# Reshaping an antibody against a bacterial sulfur carrier

The starting design is an antibody Fv that sits across one face of a bacterial molybdopterin synthase sulfur carrier subunit, with its heavy chain on the target's strands and its light chain beside a helix. All structures and outcomes here are computed, and none rests on a binding measurement.

Target: MVEAKVQFFGPVRGIVRKKEQIVVLDDGATLRGLLEELGRSNGPEFQCYIVVEGATLNPALLVALNGQSVDRIQNLDTPLPHGSVVDVMLAVPIKGG

Starting design: VH: QVQLVETGGGLVQPGGSLRLSCEASEITSGIILNTWVRQAPGKGLEWVSLIDNNGLTQLSDSLKGRFTVSRDNSKNTMNLEMNSLRAGDTAVYYCARGEFSGSRLSVVWGQGTTVTVSS VL: AIQLTQSPSSLSASVGDRVTITCQATHDVLSDLNWYQQKPGKAPKLLIYDASTLQTGVPSRFSGSGFGTTFTFTISSLQPEDIATYFCHQNYQLPWIFGPGTKVEIK

Modelled complex:
């Protein structure tokens, strides 16, 4: 099992109503799998930021894996080491989301 | 420790233009918001603009159309192009970088550069 | 946009006094409320973020509390080096807004 700590910053906290979330996934889990689980567990308003055409995230969503920012067009199939820390932020106003 | 240095301030006449630059001493890897914040003499702080990791820019509504923010990734430099300057734009302009990593916010400010709009 | 007010606008206190400043927001900002210190001629310095989290290297006499629309900043024992203007700041949504400031002086 892979355990990751997800930390939310800024306006996204108003959507997910939490500062952090622990996610447990199967071995071999990727950042894509983690983001999909966050979409499922945090309701439809947040899920719309995860749903992307062709595997590209909404450009307003900022993500870092273990202190390394991840371009929204980079490969989301990056493997998650156990104990990974994932930072999630929305840098723009949430309107129309 | 990252350090920020602003340049490009000076005296200009109303209607003039200036380009401010903010140079960071090192590249960092977390979620980064690079911002311009200004402070008119004897007044409070006013957010001007930001640019994020993805290069997405936001400007204060009152400054759209006159100011533009951009970034040169190869030199770790953020720029503020200011056009159609008015007396009300007279201020110290600070660049500031917010870095979000591991449940912590770290914020660094430059020393500021002064813009004076006077006839 | 979200507006911030601060009370008092200025204060004068003796060394060792407890100082309290309040910040009110017109809209819910959850815990996305920060406190800055600014000395004359200097850039602002972040003291507290996320309403109550003390920035690394900031003395423990500084503290913050609050959630939603009402926030409090406290200096438990005022020191001479604390003469400054203190600002609240919301980073919940753009445009980010700074409070008007509270000037703190030593009697």
């Amino acid at each position: 099992m892979v355990e990751a700590k997800v930390q939310f910053f800024g306006p996204v906290r108003g959507i997910v109503r939490k500062k952090e979330q622990i996610v447990v996934l199967d071995d071999g889990a990727t950042l894509r799998g983690l983001l999909e689980e966050l979409g499922r567990s945090n309701g439809p308003e947040f899920q719309c930021y995860i749903v992307v055409e062709g595997a590209t995230l909404n450009p307003a969503l900022l993500v870092a894996l273990n202190g390394q920012s991840v371009d929204r067009i980079q490969n989301l199939d990056t493997p998650l080491p156990h104990g990974s820390v994932v930072d999630v932020m929305l840098a723009v106003p949430i309107k129309g989301g | 420790q990252v350090q920020l240095v602003e340049t490009g301030g000076g005296l200009v006449q109303p209607g003039g233009s200036l380009r401010l630059s903010c140079e960071a001493s090192e590249i960092t890897s977390g979620i980064i918001l690079n911002t311009w914040v200004r402070q008119a003499p004897g007044k409070g702080l006013e957010w001007v603009s930001l640019i994020d990791n993805n290069g997405l820019t936001q400007l204060s509504d009152s400054l759209k159309g006159r100011f533009t923010v951009s970034r040169d990734n190869s030199k770790n430099t953020m720029n503020l192009e200011m056009n159609s300057l008015r007396a009300g734009d007279t201020a110290v302009y600070y660049c500031a970088r917010g870095e979000f990593s591991g449940s912590r916010l770290s914020v660094v400010w430059g020393q500021g550069t002064t813009v004076t709009v006077s006839s | 946009a979200i507006q911030l007010t601060q009370s008092p606008s200025s204060l004068s206190a003796s060394v060792g006094d407890r100082v309290t400043i309040t910040c009110q927001a017109t809209h819910d900002v959850l815990s996305d409320l920060n406190w800055y210190q600014q000395k004359p001629g200097k850039a602002p310095k972040l003291l507290i973020y996320d309403a109550s989290t003390l920035q690394t290297g900031v003395p423990s006499r500084f503290s913050g509390s609050g959630f939603g629309t009402t926030f409090t900043f406290t200096i438990s024992s005022l020191q001479p080096e604390d003469i400054a203007t203190y600002f609240c700041h919301q980073n919940y949504q753009l445009p980010w807004i700074f409070g008007p400031g509270t000037k703190v002086e030593i009697k």

Numbering runs sequentially along each chain. Antibody residues are marked heavy or light, and unmarked residues belong to the target.

Heavy CDR1 runs along G67 to S69 and sets heavy I31 among strand residues. Heavy CDR2 lies near L62, while heavy CDR3 reaches Q7, F9, D87 and M89. Light-chain aspartates face R13 and K19. Each round is compared with the template, the best design so far.

Round 1. Heavy G30→N alters a glycine whose backbone hydrogen-bonds to that of G67, and light D50→W removes salt bridges to R13 and K19. The calculation strongly disfavors the pair. No reliable placement emerges, so contacts cannot explain the result, though crowding the backbone and losing a charge are both plausible costs.

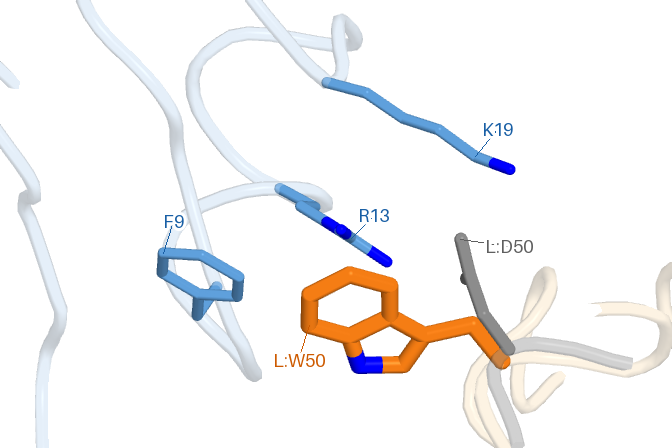
Light D50→W, overlaid on the earlier pose near F9, R13 and K19, with the old side chain gray, the new one orange and target residues blue. Here and below, any dashes link polar atoms that lie close in one sampled model; the text counts only contacts that most of the models share.

Round 2. Heavy G30→R changes the same glycine, while heavy I31→K replaces the side chain resting against L62, V63, A64, D87 and M89. This variant is heavily disfavored, and its position on the target is uncertain. A charge probably suits that largely hydrophobic patch poorly, but either replacement could be responsible.

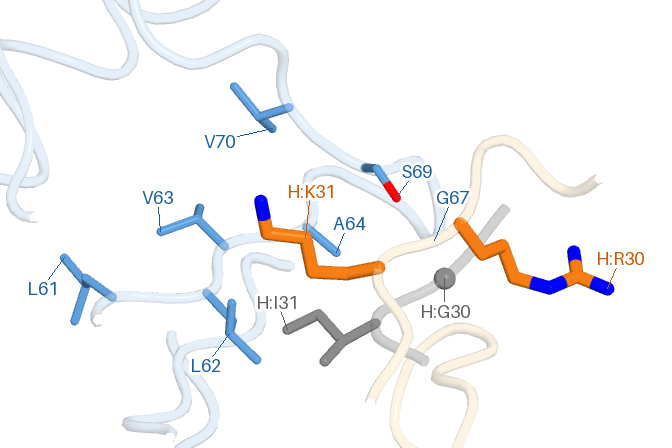
Heavy I31→K and G30→R near L62, V63, A64 and G67.

Round 3. Heavy N54, which hydrogen-bonds to the P59 backbone, undergoes N54→D. Heavy S101→R lengthens a CDR3 residue that only grazes G67 and D87. The calculation disfavors the result. The aspartate cannot donate the old hydrogen bond and lies near D71, suggesting repulsion. The arginine makes little contact, and heavy G30 loses its bond to G67.

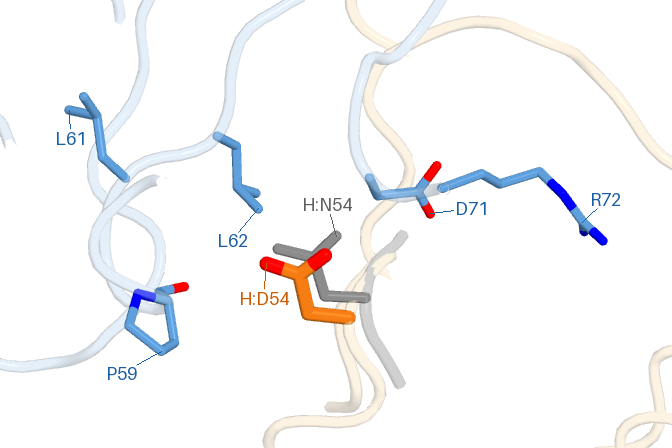
Heavy N54→D near P59, L62 and D71.

Round 4. Heavy S103→N changes a serine that hydrogen-bonds to Q7 through both backbone and side chain. Light S31→D puts an acid at a CDR1 position that brushes R13 and K19. The calculation is indifferent. The asparagine keeps the backbone bond, and light D31 pairs with K19, but light D50 lets go of that lysine, so the gain may be merely a trade.

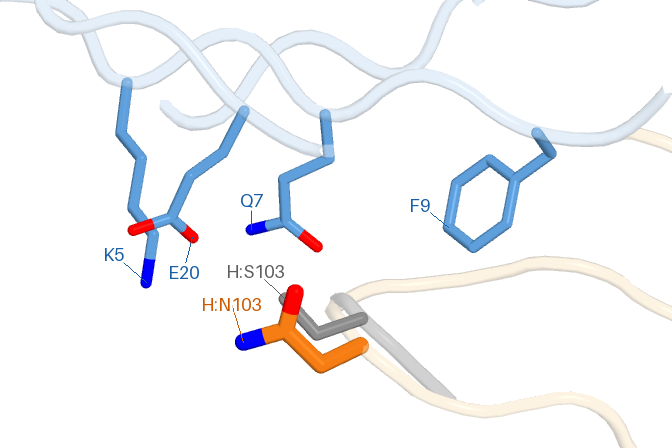
Heavy S103→N beside K5, Q7 and F9.

Round 5. Heavy I31→N makes the residue on the L62 and M89 patch polar, and heavy S101→N changes the serine skirting G67 and D87. Together they are strongly disfavored, with no dependable pose to inspect. Losing the isoleucine's hydrophobic surface is the likelier cause.

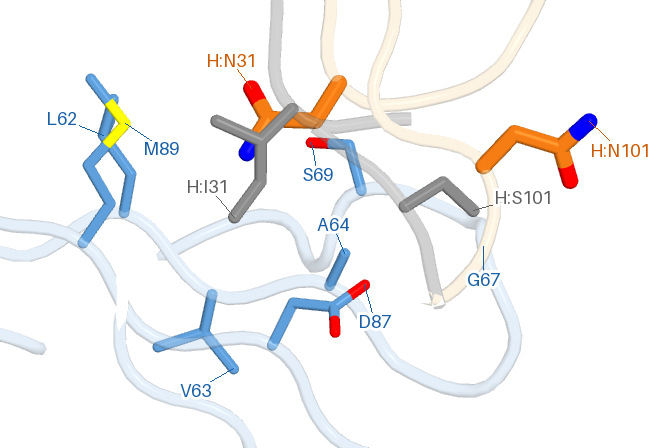
Heavy I31→N and S101→N near L62, G67, D87 and M89.

Round 6. Heavy S101→K extends that loosely engaged serine, and light Y92→F takes the hydroxyl off a CDR3 ring lying against P11. The calculation has no real preference. The lysine reaches G67 and the ring now meets G14, while heavy S29 drops a hydrogen bond to S69. The hydroxyl seems dispensable, at least in this pairing.

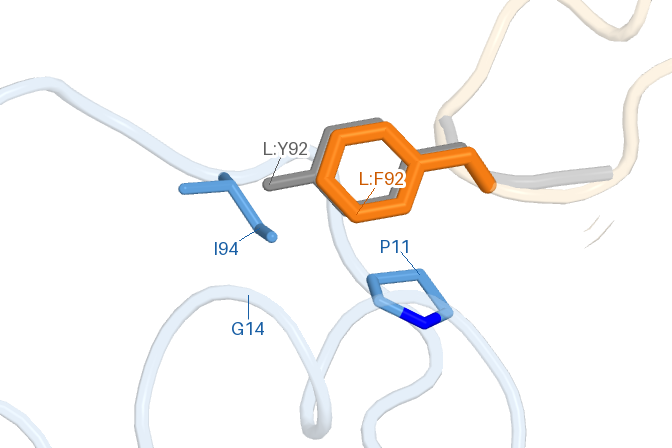
Light Y92→F near P11, G14 and I94.

Round 7. Heavy I31→L moves a branch point on the hydrophobic patch, and heavy S101→I adds bulk near G67 and D87. This combination is disfavored by the calculation. Leucine keeps the old neighbors and adds S69, and the new isoleucine remains at the margin. The contacts offer no clear explanation, though the patch may be sensitive to side-chain shape.

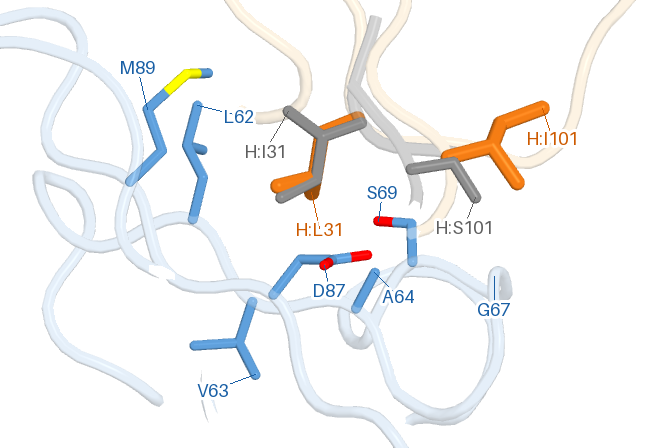
Heavy I31→L and S101→I near L62, G67, S69 and M89.

Round 8. Heavy I31→K again puts lysine by L62 and M89, now with light Y92→L replacing the ring on P11. The variant is sharply disfavored and cannot be placed with confidence. Different partners have now accompanied this lysine with the same outcome, which casts suspicion on it without isolating it.

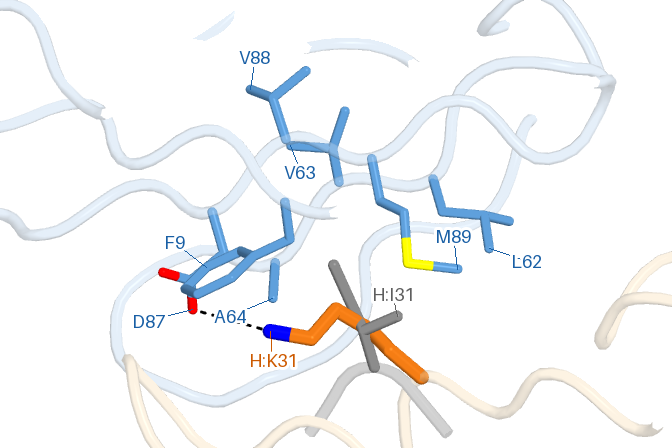
Heavy I31→K among L62, V63, D87 and M89.

Round 9. Heavy S101→R returns at the fringe of G67 and D87, alongside heavy S103→G, which strips the side chain bonded to Q7. The calculation favors this pair, and both replacements enter the template. The arginine lies against G67 and hydrogen-bonds to its backbone, while the glycine's backbone bonds to D87. Since the arginine made little contact in round 3, glycine's flexibility may help the loop settle.

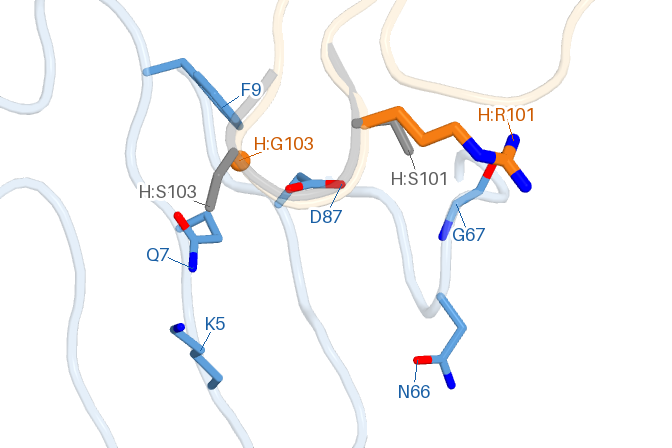
Heavy S103→G and S101→R near Q7, G67 and D87.

Round 10. Heavy D52→L changes a CDR2 residue touching L62, and light Y92→K replaces the ring on P11 with a charged chain. The outcome is disfavored. Leucine reaches both L62 and A91, but lysine hardly meets P11, and the bond from heavy G30 to G67 disappears. Those losses may outweigh the added hydrophobic contact.

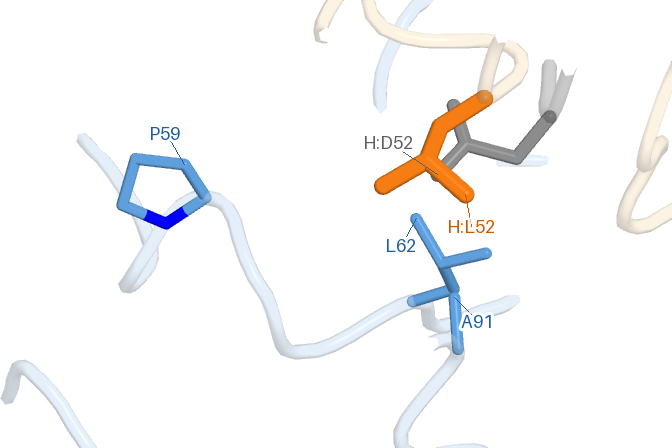
Heavy D52→L near P59, L62 and A91.

Round 11. Heavy G30→L adds a side chain at the backbone link to G67, and light D50→S neutralizes the partner of R13 and K19. The calculation disfavors this by a wide margin. Both the link and the salt bridges vanish, and neighboring heavy CDR1 residues lose contact with D87 and M89. As in round 1, the two positions change together, so their costs cannot be separated.

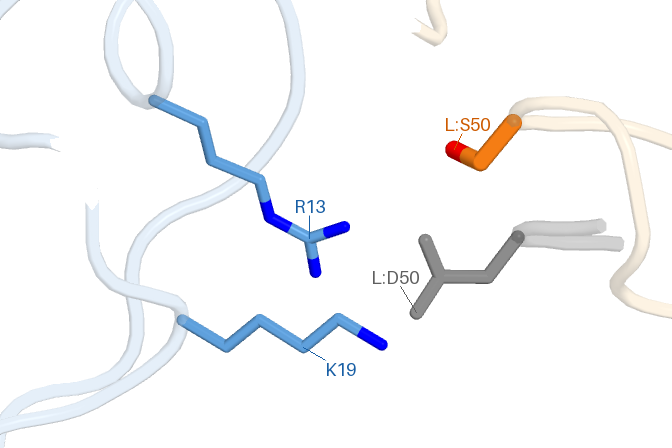
Light D50→S facing R13 and K19.

Round 12. Heavy G102→D changes a glycine whose backbone bonds to D87, and light S31→D revisits the serine just within reach of R13 and K19. This pair is favored and carried into the template. Heavy D102 keeps the backbone bond and adds contact with V85, while light D31 pairs with K19, this time without displacing light D50. These gains apparently outweigh losses that include the hydrogen bond from heavy R101 to G67.

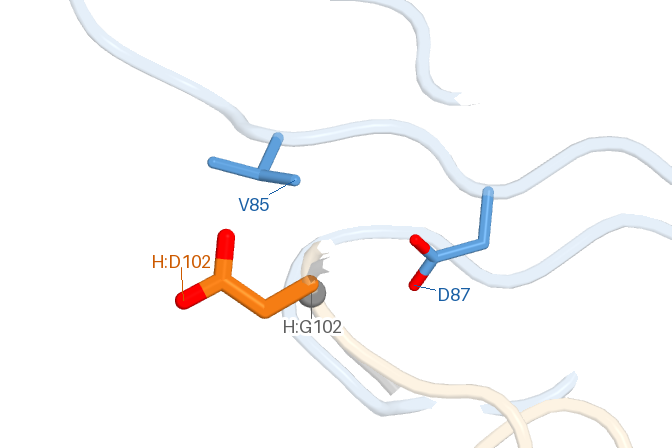
Heavy G102→D beside V85 and D87.

Round 13. Heavy D102→I replaces the new contact with V85 and D87, and heavy G103→D enlarges a residue now only skimming Q7, F9 and D87. The calculation comes out strongly against them. Neither new residue engages much, the backbone bond to D87 is gone, and heavy R101 leaves G67. The loop probably cannot hold its shape with these side chains.

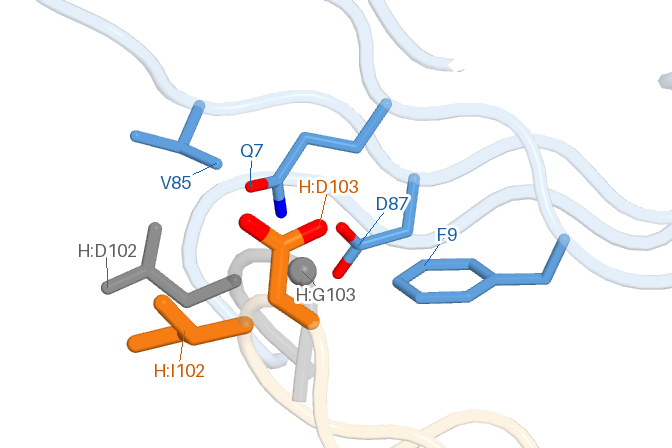
Heavy D102→I and G103→D near Q7, F9, V85 and D87.

Round 14. Heavy N53→E lengthens a CDR2 residue resting on S69, and light Q93→L changes a CDR3 residue with no lasting target contact. The calculation favors them, and the template takes both. Glutamate hydrogen-bonds to S69, leucine settles against P11 and I94, and light Y92 gains G10. A polar partner for the serine and a hydrophobic one for the nonpolar pair could each contribute.

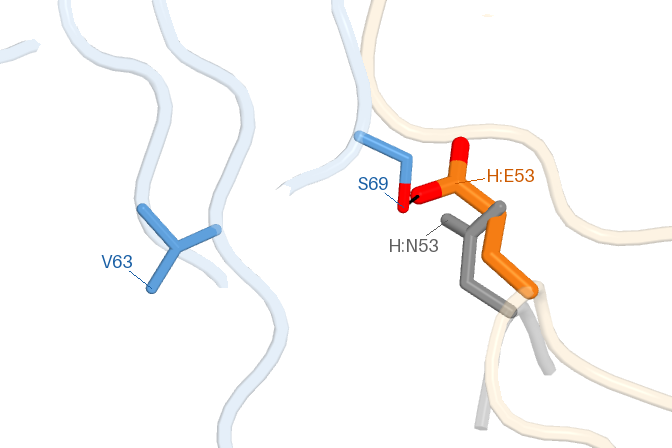
Heavy N53→E near V63 and S69.

Round 15. Heavy T28→S in CDR1 and heavy E99→T in CDR3 alter residues that do not consistently touch the target. The variant is neither favored nor disfavored, so the template stands. Both positions remain out of contact, which probably explains the tolerance, and heavy S29 simply trades its contact with G67 for a hydrogen bond there.

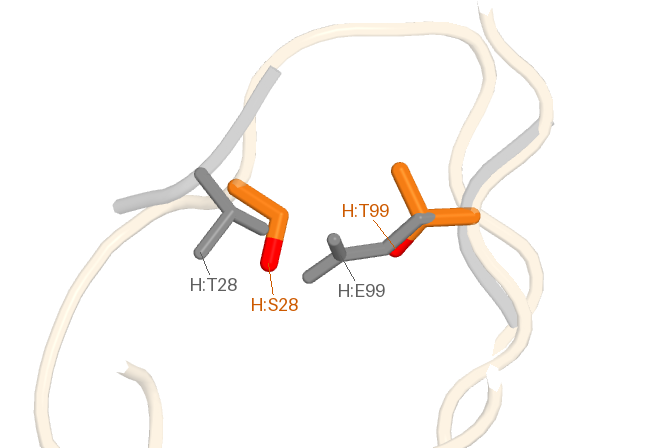
Heavy T28→S and E99→T, with no target residue close enough to show.

Round 16. Heavy F100→H puts a more polar ring against F9 and M89, and light L93→R brings a charge to P11 and I94. The pair is strongly disfavored by the calculation. Histidine keeps both neighbors, but arginine leaves P11 and scarcely reaches I94, and heavy L33 loses M89. Both sites seem to prefer nonpolar partners, although their shares of the loss are unknown.

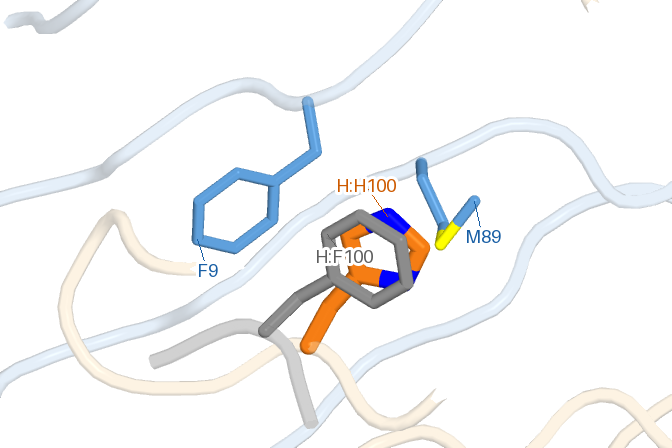
Heavy F100→H against F9 and M89.

Round 17. Light D32→Y removes a salt bridge to R13. Light L94→A shortens a residue that lies along A91, V92 and P93 and makes backbone hydrogen bonds with V92 and I94. The calculation heavily disfavors the combination. Tyrosine touches G10, P11 and R13 and bonds to the G10 backbone, but alanine keeps only a faint contact with P93, and light D50 loses K19. The ring's gains apparently cannot replace the charge pairs and the hold on the target's tail.

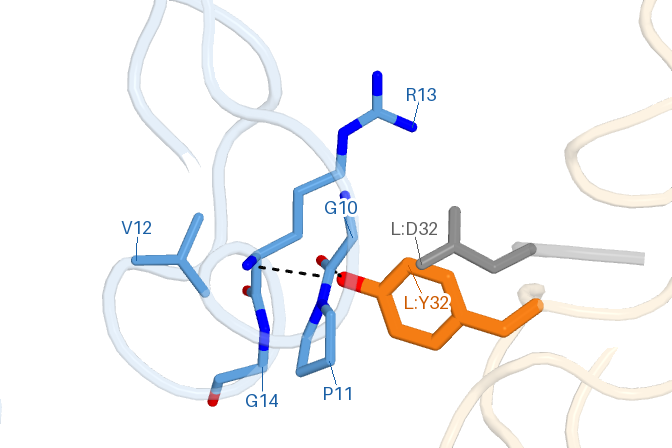
Light D32→Y near G10, P11 and R13.

The best design overall is the template from round 14, which the calculation strongly favors over the start and places with confidence. It carries heavy N53→E, S101→R, G102→D and S103→G, plus light S31→D and Q93→L. In its modelled complex, heavy D102 also forms a salt bridge with K5.

Final design: VH: QVQLVETGGGLVQPGGSLRLSCEASEITSGIILNTWVRQAPGKGLEWVSLIDENGLTQLSDSLKGRFTVSRDNSKNTMNLEMNSLRAGDTAVYYCARGEFRDGRLSVVWGQGTTVTVSS VL: AIQLTQSPSSLSASVGDRVTITCQATHDVLDDLNWYQQKPGKAPKLLIYDASTLQTGVPSRFSGSGFGTTFTFTISSLQPEDIATYFCHQNYLLPWIFGPGTKVEIK

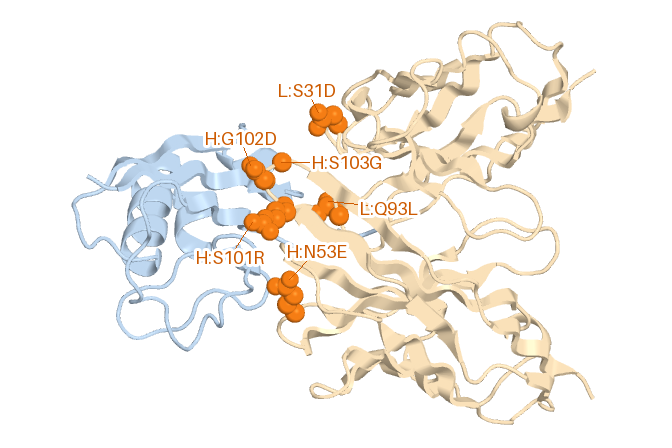
The final complex, with the target pale blue, the antibody pale orange and side chains that differ from the start as orange spheres.

So what does this target want? The replacements came in pairs, so preferences at single positions are inferences. The predictions favor hydrophobic cover for the strands, with heavy I31 on L62, V63 and M89 and heavy F100 on F9 and M89. They favor more of it around P11 and the tail from A91 to I94, through an aromatic ring at light 92 and leucines at light 93 and 94.

Around these patches, they favor acids at light 31, 32 and 50 facing R13 and K19, and a hydrogen-bonding glutamate at heavy 53 by S69. Heavy G30 pairs its backbone with G67, and arginine, aspartate and glycine at heavy 101 to 103 fit the stretch by G67, D87 and K5.

The predictions argue against polar or charged side chains on the hydrophobic patches, any of the larger residues tried at heavy 30, an acid at heavy 54 near D71, and giving up the light chain's salt bridges or its hold on the tail.